# An antibody Fv against an Acidocella BLUF domain protein

The target was a BLUF domain-containing protein from Acidocella, possibly one domain of a larger chain. The site was a largely helical surface, with adjoining loops, that mixed aromatic, acidic and basic side chains.

Target sequence: MPYSLLYVSRTLLKFPAGNAEVKNIVAVSLARNAGLDVTGALISTPSYFAQVLEGAQPAVAELMSSIRRDQRHAEVKILTEGEVPVRRFSNWSMAYSGYATYVDDYIEPFFALASPAQAARLSQRLIQLMLEFTRQEPGMKPGPSRL

Starting Fv: VH: DVQLQESGPSLVKPSQTLSLTCSVTGDLISLRSWSWIRKFPGNRLEYMGYVKLSGETNYNPSLKSRISITRDTSKNQYYLDLNSVTTEDTATYYCANGALEYWGQGTLVTVSA VL: DIVLTQSPATLSVTPGNSVSLSCRASQSVSNELHWYQQKSHESPRLLIKAASVRSSGIPSRFSGSGSGTDFTLSINSVETEDFGMYFCQQVEGFPQTFGGGTKLEIK

Co-folded model of the target and the binder:
Amino acid sequence: MPYSLLYVSRTLLKFPAGNAEVKNIVAVSLARNAGLDVTGALISTPSYFAQVLEGAQPAVAELMSSIRRDQRHAEVKILTEGEVPVRRFSNWSMAYSGYATYVDDYIEPFFALASPAQAARLSQRLIQLMLEFTRQEPGMKPGPSRL
Amino acid sequence: DVQLQESGPSLVKPSQTLSLTCSVTGDLISLRSWSWIRKFPGNRLEYMGYVKLSGETNYNPSLKSRISITRDTSKNQYYLDLNSVTTEDTATYYCANGALEYWGQGTLVTVSA
Amino acid sequence: DIVLTQSPATLSVTPGNSVSLSCRASQSVSNELHWYQQKSHESPRLLIKAASVRSSGIPSRFSGSGSGTDFTLSINSVETEDFGMYFCQQVEGFPQTFGGGTKLEIK
């Protein structure tokens, strides 16, 4: 069964200059995660990162060790982790990279005084947002990618 | 299921303060950002501002510090105060969450002598 | 402020036909453009986020496309419940701004 891990963190990148660094993160992650058979999604805003990783537990653990050491963010919080019946993401991709404050609404509560029960509901809301951003209908022209 | 309901006066005199309440059920206002939006006659929408989970606010510069958005987490309500109104502030006022996924039904406020 | 210009102002269509609604921004908003539907006597309903991402529960006949300054909302096989106002909104800059709307009406 695939292992799933969701985390959030505060970005230490300064924007707009940080957009170039986010592009570098995505390029490295696409290659590395494909090589590890890890799927999922990344959100980047001027305030936060959020990411879901799915794959074999040793591969996810290896990535997470590297992520915790990364100097481009701080206050890394694992929100959920464990085995799931099936993968929810078919590949790894950038779900969102942008400046919209409404995306922060999905992440900011985890840095406030949310209870454990509220954190569970909020985690499912965040995963659903990532699923919405990473699913595309066949045959439609997509908007510009922030990959 | 999150529901929002605006309440307040439907008629306000020029130079007075327009005060509206948004009552929220189905979610805790402490866990989201909350917005006010208004729709003028002629279908023009204007984003007025929001209050974050932290209590931090951000307002449309067009409202020039006439606006205040506050909240009471114990009542699960948040509020709009718009000072020194004129007839140009006649509009339907909506409350909504920060992502604009959930909207109230709207309340028409007429500013007239 | 970033100005969004929607065209046409009114669009008449026979149910079953497909339509496209235009939104043009005065400067690039990247993909940070949302679409809303508002029927008579109702509040706005979020249809599309970030130019092309359907919100949960929105029928697949609605789709969005475009980037930068030129955006399109497409409705395949318009249904009778689709008639009403459609607004675009940009969230790239602050203040967030809305377009003037397109009224979709029965032909």

All structures and binding effects here were computed, and confirming them would take experiments. Numbering runs sequentially along each chain, not by an antibody scheme. Binder residues are marked VH or VL, and unmarked residues belong to the target.

## CDR-H3 and the CDR-L2 flank

The first mutant carried VH Ala99Pro in CDR-H3, where alanine rested against Tyr102. Predicted affinity was essentially unchanged, and the starting design remained the running best. Proline reached Asp105 and Tyr106 as well as Tyr102, while VH Leu31 lost Ala114, so gains and losses may have cancelled.

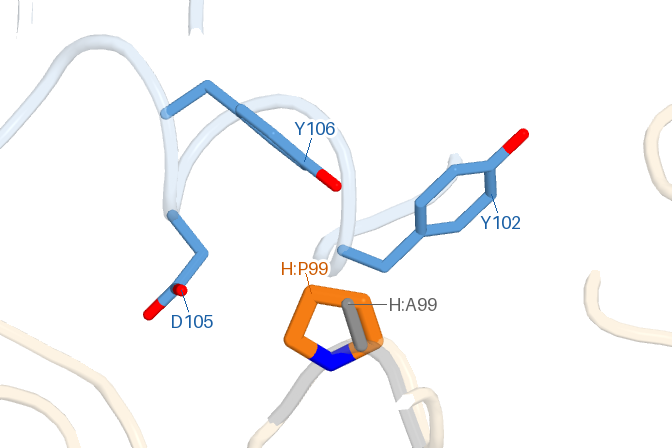
VH Ala99Pro, with the old side chain in gray, the new one in orange, and target Tyr102, Asp105 and Tyr106 in blue. The close-ups each come from a single predicted structure, whose polar contacts are dashed; a bond that most other predictions lack is treated as absent in the text.

VL Arg54Leu and VL Ser55Asp changed a CDR-L2 arginine that formed a salt bridge with Glu137 and a serine that grazed Glu132. Predicted binding was weaker, and the pair was dropped. Leucine only brushed Glu132, and aspartate put a negative charge beside it. Either the lost bridge or the added repulsion could have been responsible.

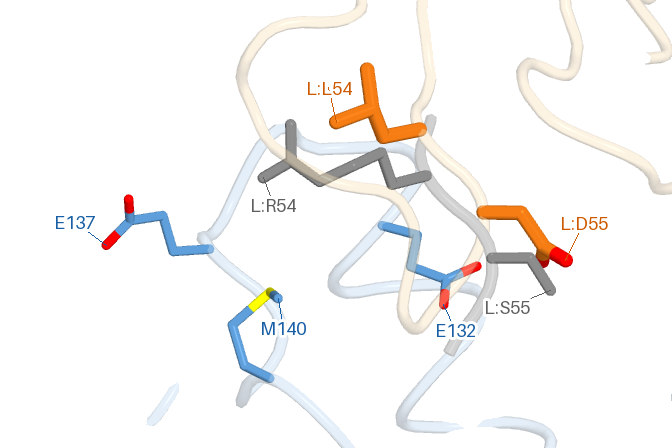
VL Arg54Leu and VL Ser55Asp with target Glu132, Glu137 and Met140.

The next mutant combined VL Lys49Phe, VL Ser52Gln and VL Ser56His. The framework lysine lay against Leu129 and paired with Glu132, VL Ser56 hydrogen-bonded to that same glutamate, and VL Ser52 had no steady partner. The combination ranked far worse and was set aside. It could not be placed reliably on the target, perhaps because the polar contacts around Glu132 were disrupted.

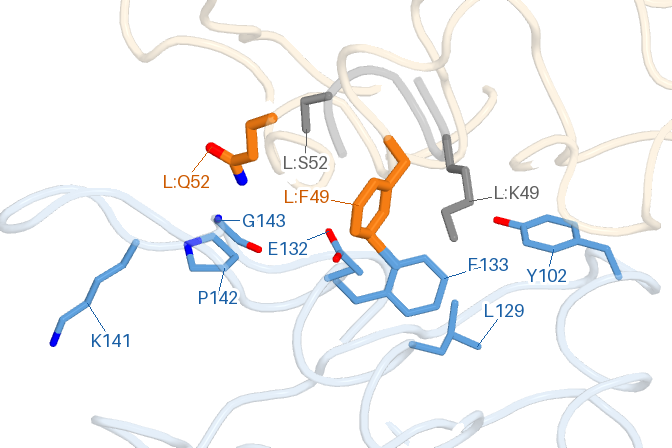
VL Lys49Phe and VL Ser52Gln with target residues including Tyr102, Leu129, Glu132 and Phe133.

VH Glu101Thr replaced a CDR-H3 glutamate that hydrogen-bonded to Tyr106. Predicted affinity decreased sharply, so glutamate stayed. No dependable binding geometry emerged, which suggested that this version of the Fv relied on the hydrogen bond or the negative charge.

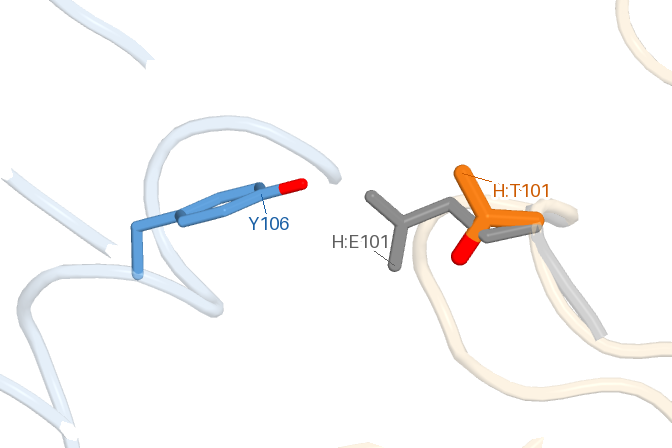
VH Glu101Thr, overlaid on the earlier design's pose, with target Tyr106.

VH Glu101Lys reversed the charge of the same Tyr106 partner. This too was expected to hurt greatly and was not kept. The pose was again uncertain, consistent with a need for the acid in this background.

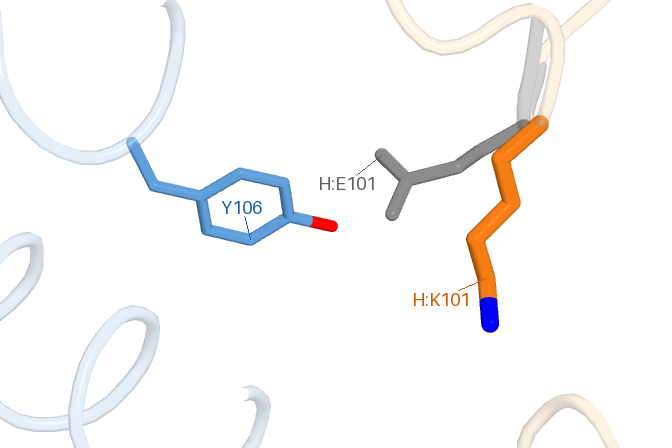
VH Glu101Lys beside target Tyr106, superimposed on the earlier design's pose.

## CDR-H1, CDR-H2 and neighboring loops

VH Arg32Gln altered a CDR-H1 arginine that sat close to the target's Arg125. Predicted affinity was much higher, and this mutant became the running best. Glutamine made only glancing contact with Arg125, so relief of charge repulsion was the likeliest cause. Elsewhere, VL Ala50 met Pro144 and VL Ser56 gained a hydrogen bond to Gln128.

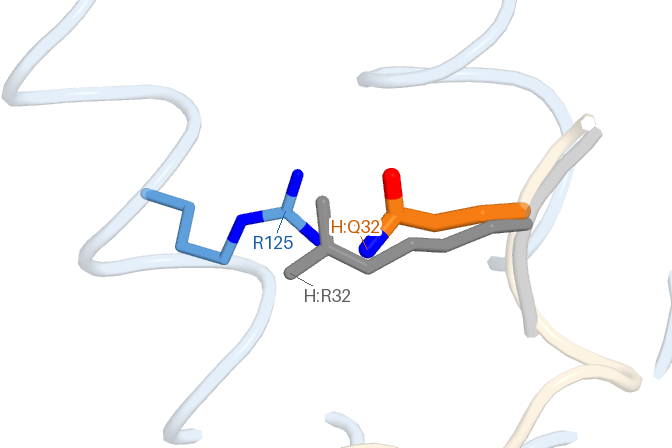
VH Arg32Gln with target Arg125.

In CDR-H2, VH Lys52Tyr replaced a lysine at the fringe of Glu108. The mutant ranked far worse than the running best and was discarded. Its position on the target was unresolved. So faint an original contact hardly explained the loss, although the acidic surroundings may have favored a flexible cation over a bulky ring.

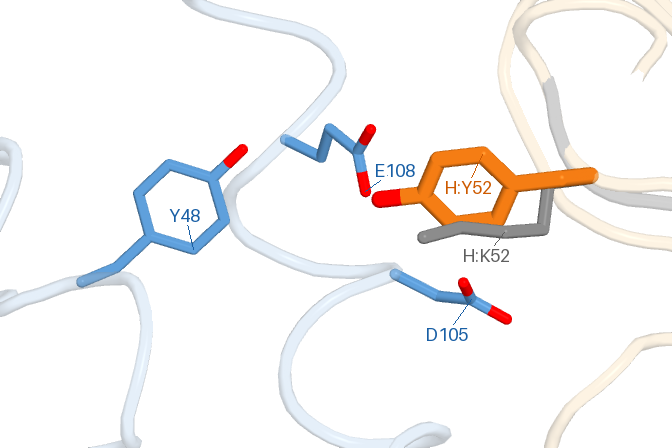
VH Lys52Tyr, overlaid on the earlier design's pose, with target Tyr48, Asp105 and Glu108.

VH Leu31Met, VH Ser33Gly and VL Glu32Trp came together. The leucine touched Pro109 and Gln118, the serine hydrogen-bonded to Asp105, and the glutamate both lay against Tyr96 and hydrogen-bonded to it. Predicted binding was much weaker, and none was retained. In a shifted pose, methionine met Pro109 and Ala114, glycine held Asp105 through a backbone hydrogen bond, and tryptophan contacted Ala95 and Tyr96 without the hydrogen bond. VH Lys52 gained a salt bridge to Asp104, but VL Ser56 lost bonds to Gln128 and Glu132. The new contacts apparently failed to repay the lost ones.

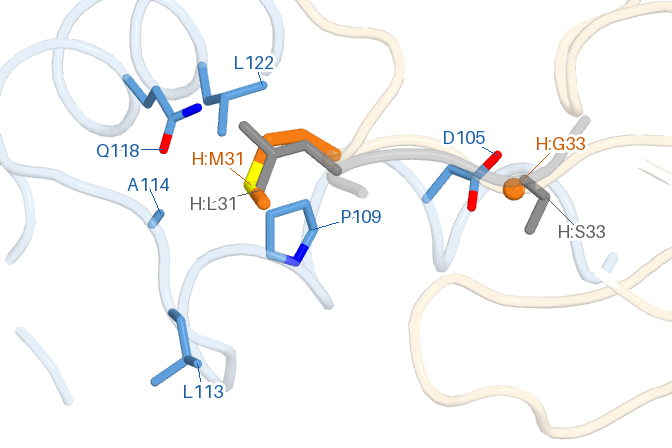
VH Leu31Met and VH Ser33Gly with target residues including Asp105, Pro109, Ala114 and Gln118.

Another mutant joined VH Gly26Pro, VH Ala99Pro and VL Glu92Leu. Beforehand, the glycine made a backbone hydrogen bond to Arg121, the alanine touched Tyr102, and the glutamate paired with Arg146. Predicted affinity increased, and all three entered the running best. VH Pro99 spanned Tyr102, Asp105 and Tyr106, while VH Pro26 and VL Leu92 merely skimmed Arg121 and Tyr99, respectively. VH Leu28 now leaned on Arg121 and VH Leu31 on Leu122. Broader packing or stiffer loops may have helped, but no single substitution could be credited, and VH Ala99Pro alone had been neutral earlier.

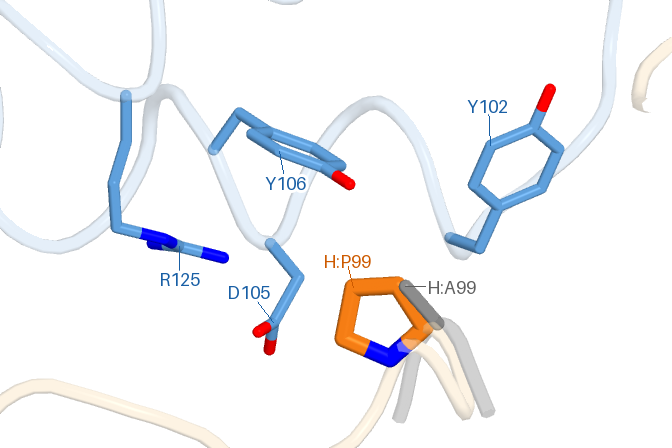
VH Ala99Pro with target Tyr102, Asp105, Tyr106 and Arg125.

## The tyrosine patch and its charged borders

VH Gly98Lys, VH Pro99Lys and VL Glu32Ser were tried as a set. The glycine had no consistent contact, the proline covered Tyr102, Asp105 and Tyr106, and the glutamate engaged Tyr96 and Ala100. Predicted affinity was far lower, leaving the running best unchanged. No trustworthy pose was found. Two long cations may have crowded CDR-H3, and shortening the Tyr96 partner could also have contributed.

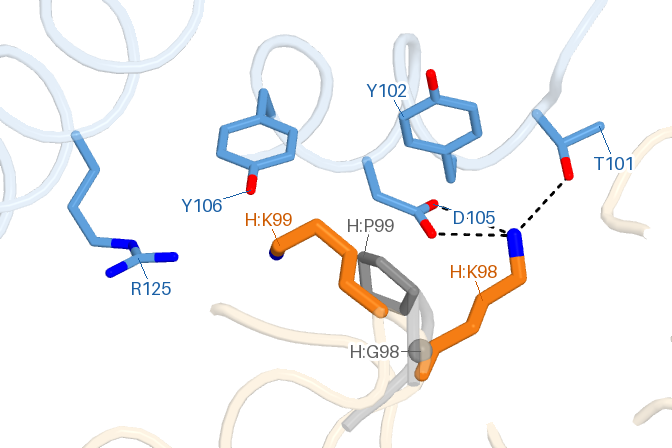
VH Gly98Lys and VH Pro99Lys with target Thr101, Tyr102, Asp105, Tyr106 and Arg125.

VH Leu31Ile and VL Ser52Glu replaced a leucine nestled among Leu113, Gln118 and Leu122 and a serine hydrogen-bonded to Arg135. The mutant ranked about level and was not adopted. Isoleucine had no stable contact and glutamate scarcely reached Arg135. Neighbors may have compensated, since VH Asp27 and VH Ile29 picked up Gln118 and VH Ser30 made a backbone hydrogen bond to Arg125.

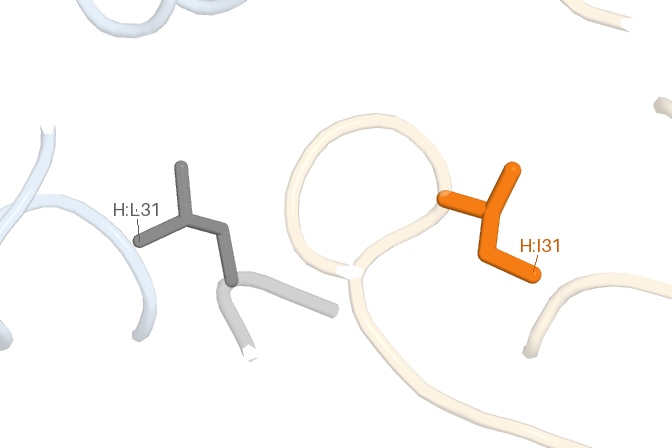
VH Leu31Ile, with the old binder laid onto the new pose.

VH Glu101Thr returned alongside VL Arg54Lys. By now the glutamate formed a salt bridge with Arg125 besides contacting Tyr106, whereas the VL arginine only grazed Glu132. Predicted binding was stronger, making this the running best. Threonine lightly touched Tyr106, and lysine lightly touched Glu132 and Glu137. Meanwhile, VH Asp27 formed salt bridges with Arg121 and Arg125. With VH Arg32 gone and another acid serving Arg125, VH Glu101 may have become dispensable, though the share due to VL Arg54Lys was not isolated.

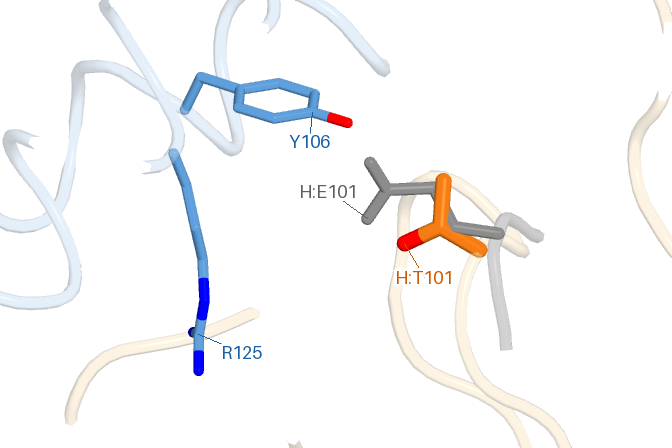
VH Glu101Thr with target Tyr106 and Arg125.

VH Asp27Gln and VL Val53Ala changed the aspartate bridging Arg121 and Arg125 and a valine seated against Glu132 and Phe133. Together they were expected to hurt badly, and both were rejected. The complex could not be modelled with confidence. Loss of charge pairing, loss of nonpolar packing, or both could have been the cause.

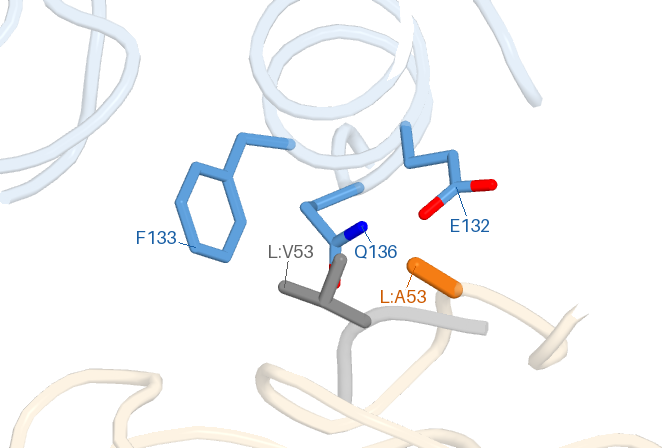
VL Val53Ala with target Glu132, Phe133 and Gln136.

VL Ser56Asp replaced a serine that lay against Gln128 and Glu132 and made a backbone hydrogen bond to the latter. Predicted affinity decreased, so serine was kept. Aspartate preserved the backbone bond but brought its charge close to Glu132, making repulsion a likely cause. The VH Asp27 salt bridges also disappeared.

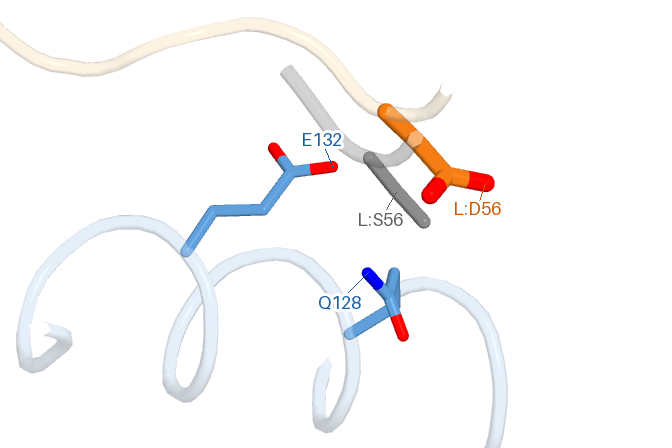
VL Ser56Asp with target Gln128 and Glu132.

VH Gly98Ser added a small side chain where glycine just reached Asp105. It ranked far worse and was not carried forward. Serine pressed against Asp105 and hydrogen-bonded to it, but VH Pro99 lost that residue and VH Asp27 lost its bridge to Arg125. The loop may have needed glycine's small size or backbone freedom, which would also fit the earlier mutant with lysine here.

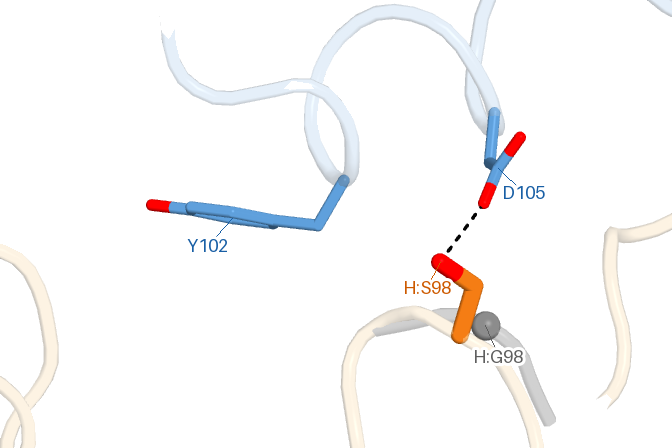
VH Gly98Ser with target Tyr102 and Asp105.

## The whole interface

The best design carried VH Gly26Pro, VH Arg32Gln, VH Ala99Pro, VH Glu101Thr, VL Arg54Lys and VL Glu92Leu. Its predicted affinity was far higher than that of the start, and its interface was modelled with confidence.

Final Fv: VH: DVQLQESGPSLVKPSQTLSLTCSVTPDLISLQSWSWIRKFPGNRLEYMGYVKLSGETNYNPSLKSRISITRDTSKNQYYLDLNSVTTEDTATYYCANGPLTYWGQGTLVTVSA VL: DIVLTQSPATLSVTPGNSVSLSCRASQSVSNELHWYQQKSHESPRLLIKAASVKSSGIPSRFSGSGSGTDFTLSINSVETEDFGMYFCQQVLGFPQTFGGGTKLEIK

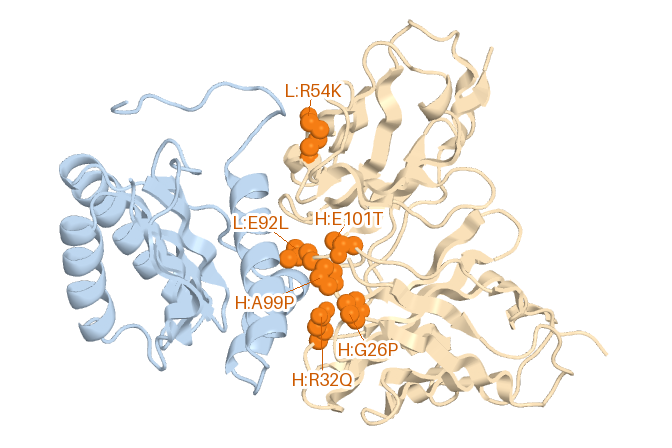
The final complex, with the target in pale blue, the binder in pale orange, and side chains that differ from the start as orange spheres.

At the center, the predictions favored a compact CDR-H3, with glycine at VH 98 and proline or alanine at VH 99, joining VL His34 and VL Val91 around Tyr102. The best design also kept hydrogen bonds from VH Ser33 to Asp105 and from VL Glu32 to Tyr96, as well as VL Val53 against Phe133, although these three were changed only in combinations.

Around that center, the predictions favored complementary charge. Arg121 and Arg125 were best matched by an acid, finally VH Asp27, and a neutral residue at VH 32. Glu108 paired with VH Lys52, while Glu132 was served by VL Lys49 and the small, neutral VL Ser56. The models argued against arginine facing Arg125, acids beside Glu132, tyrosine at VH 52 and added bulk at VH 98, even when it brought a new hydrogen bond. They supported removing the acid at VH 101 only in a design where another acid took over at Arg125.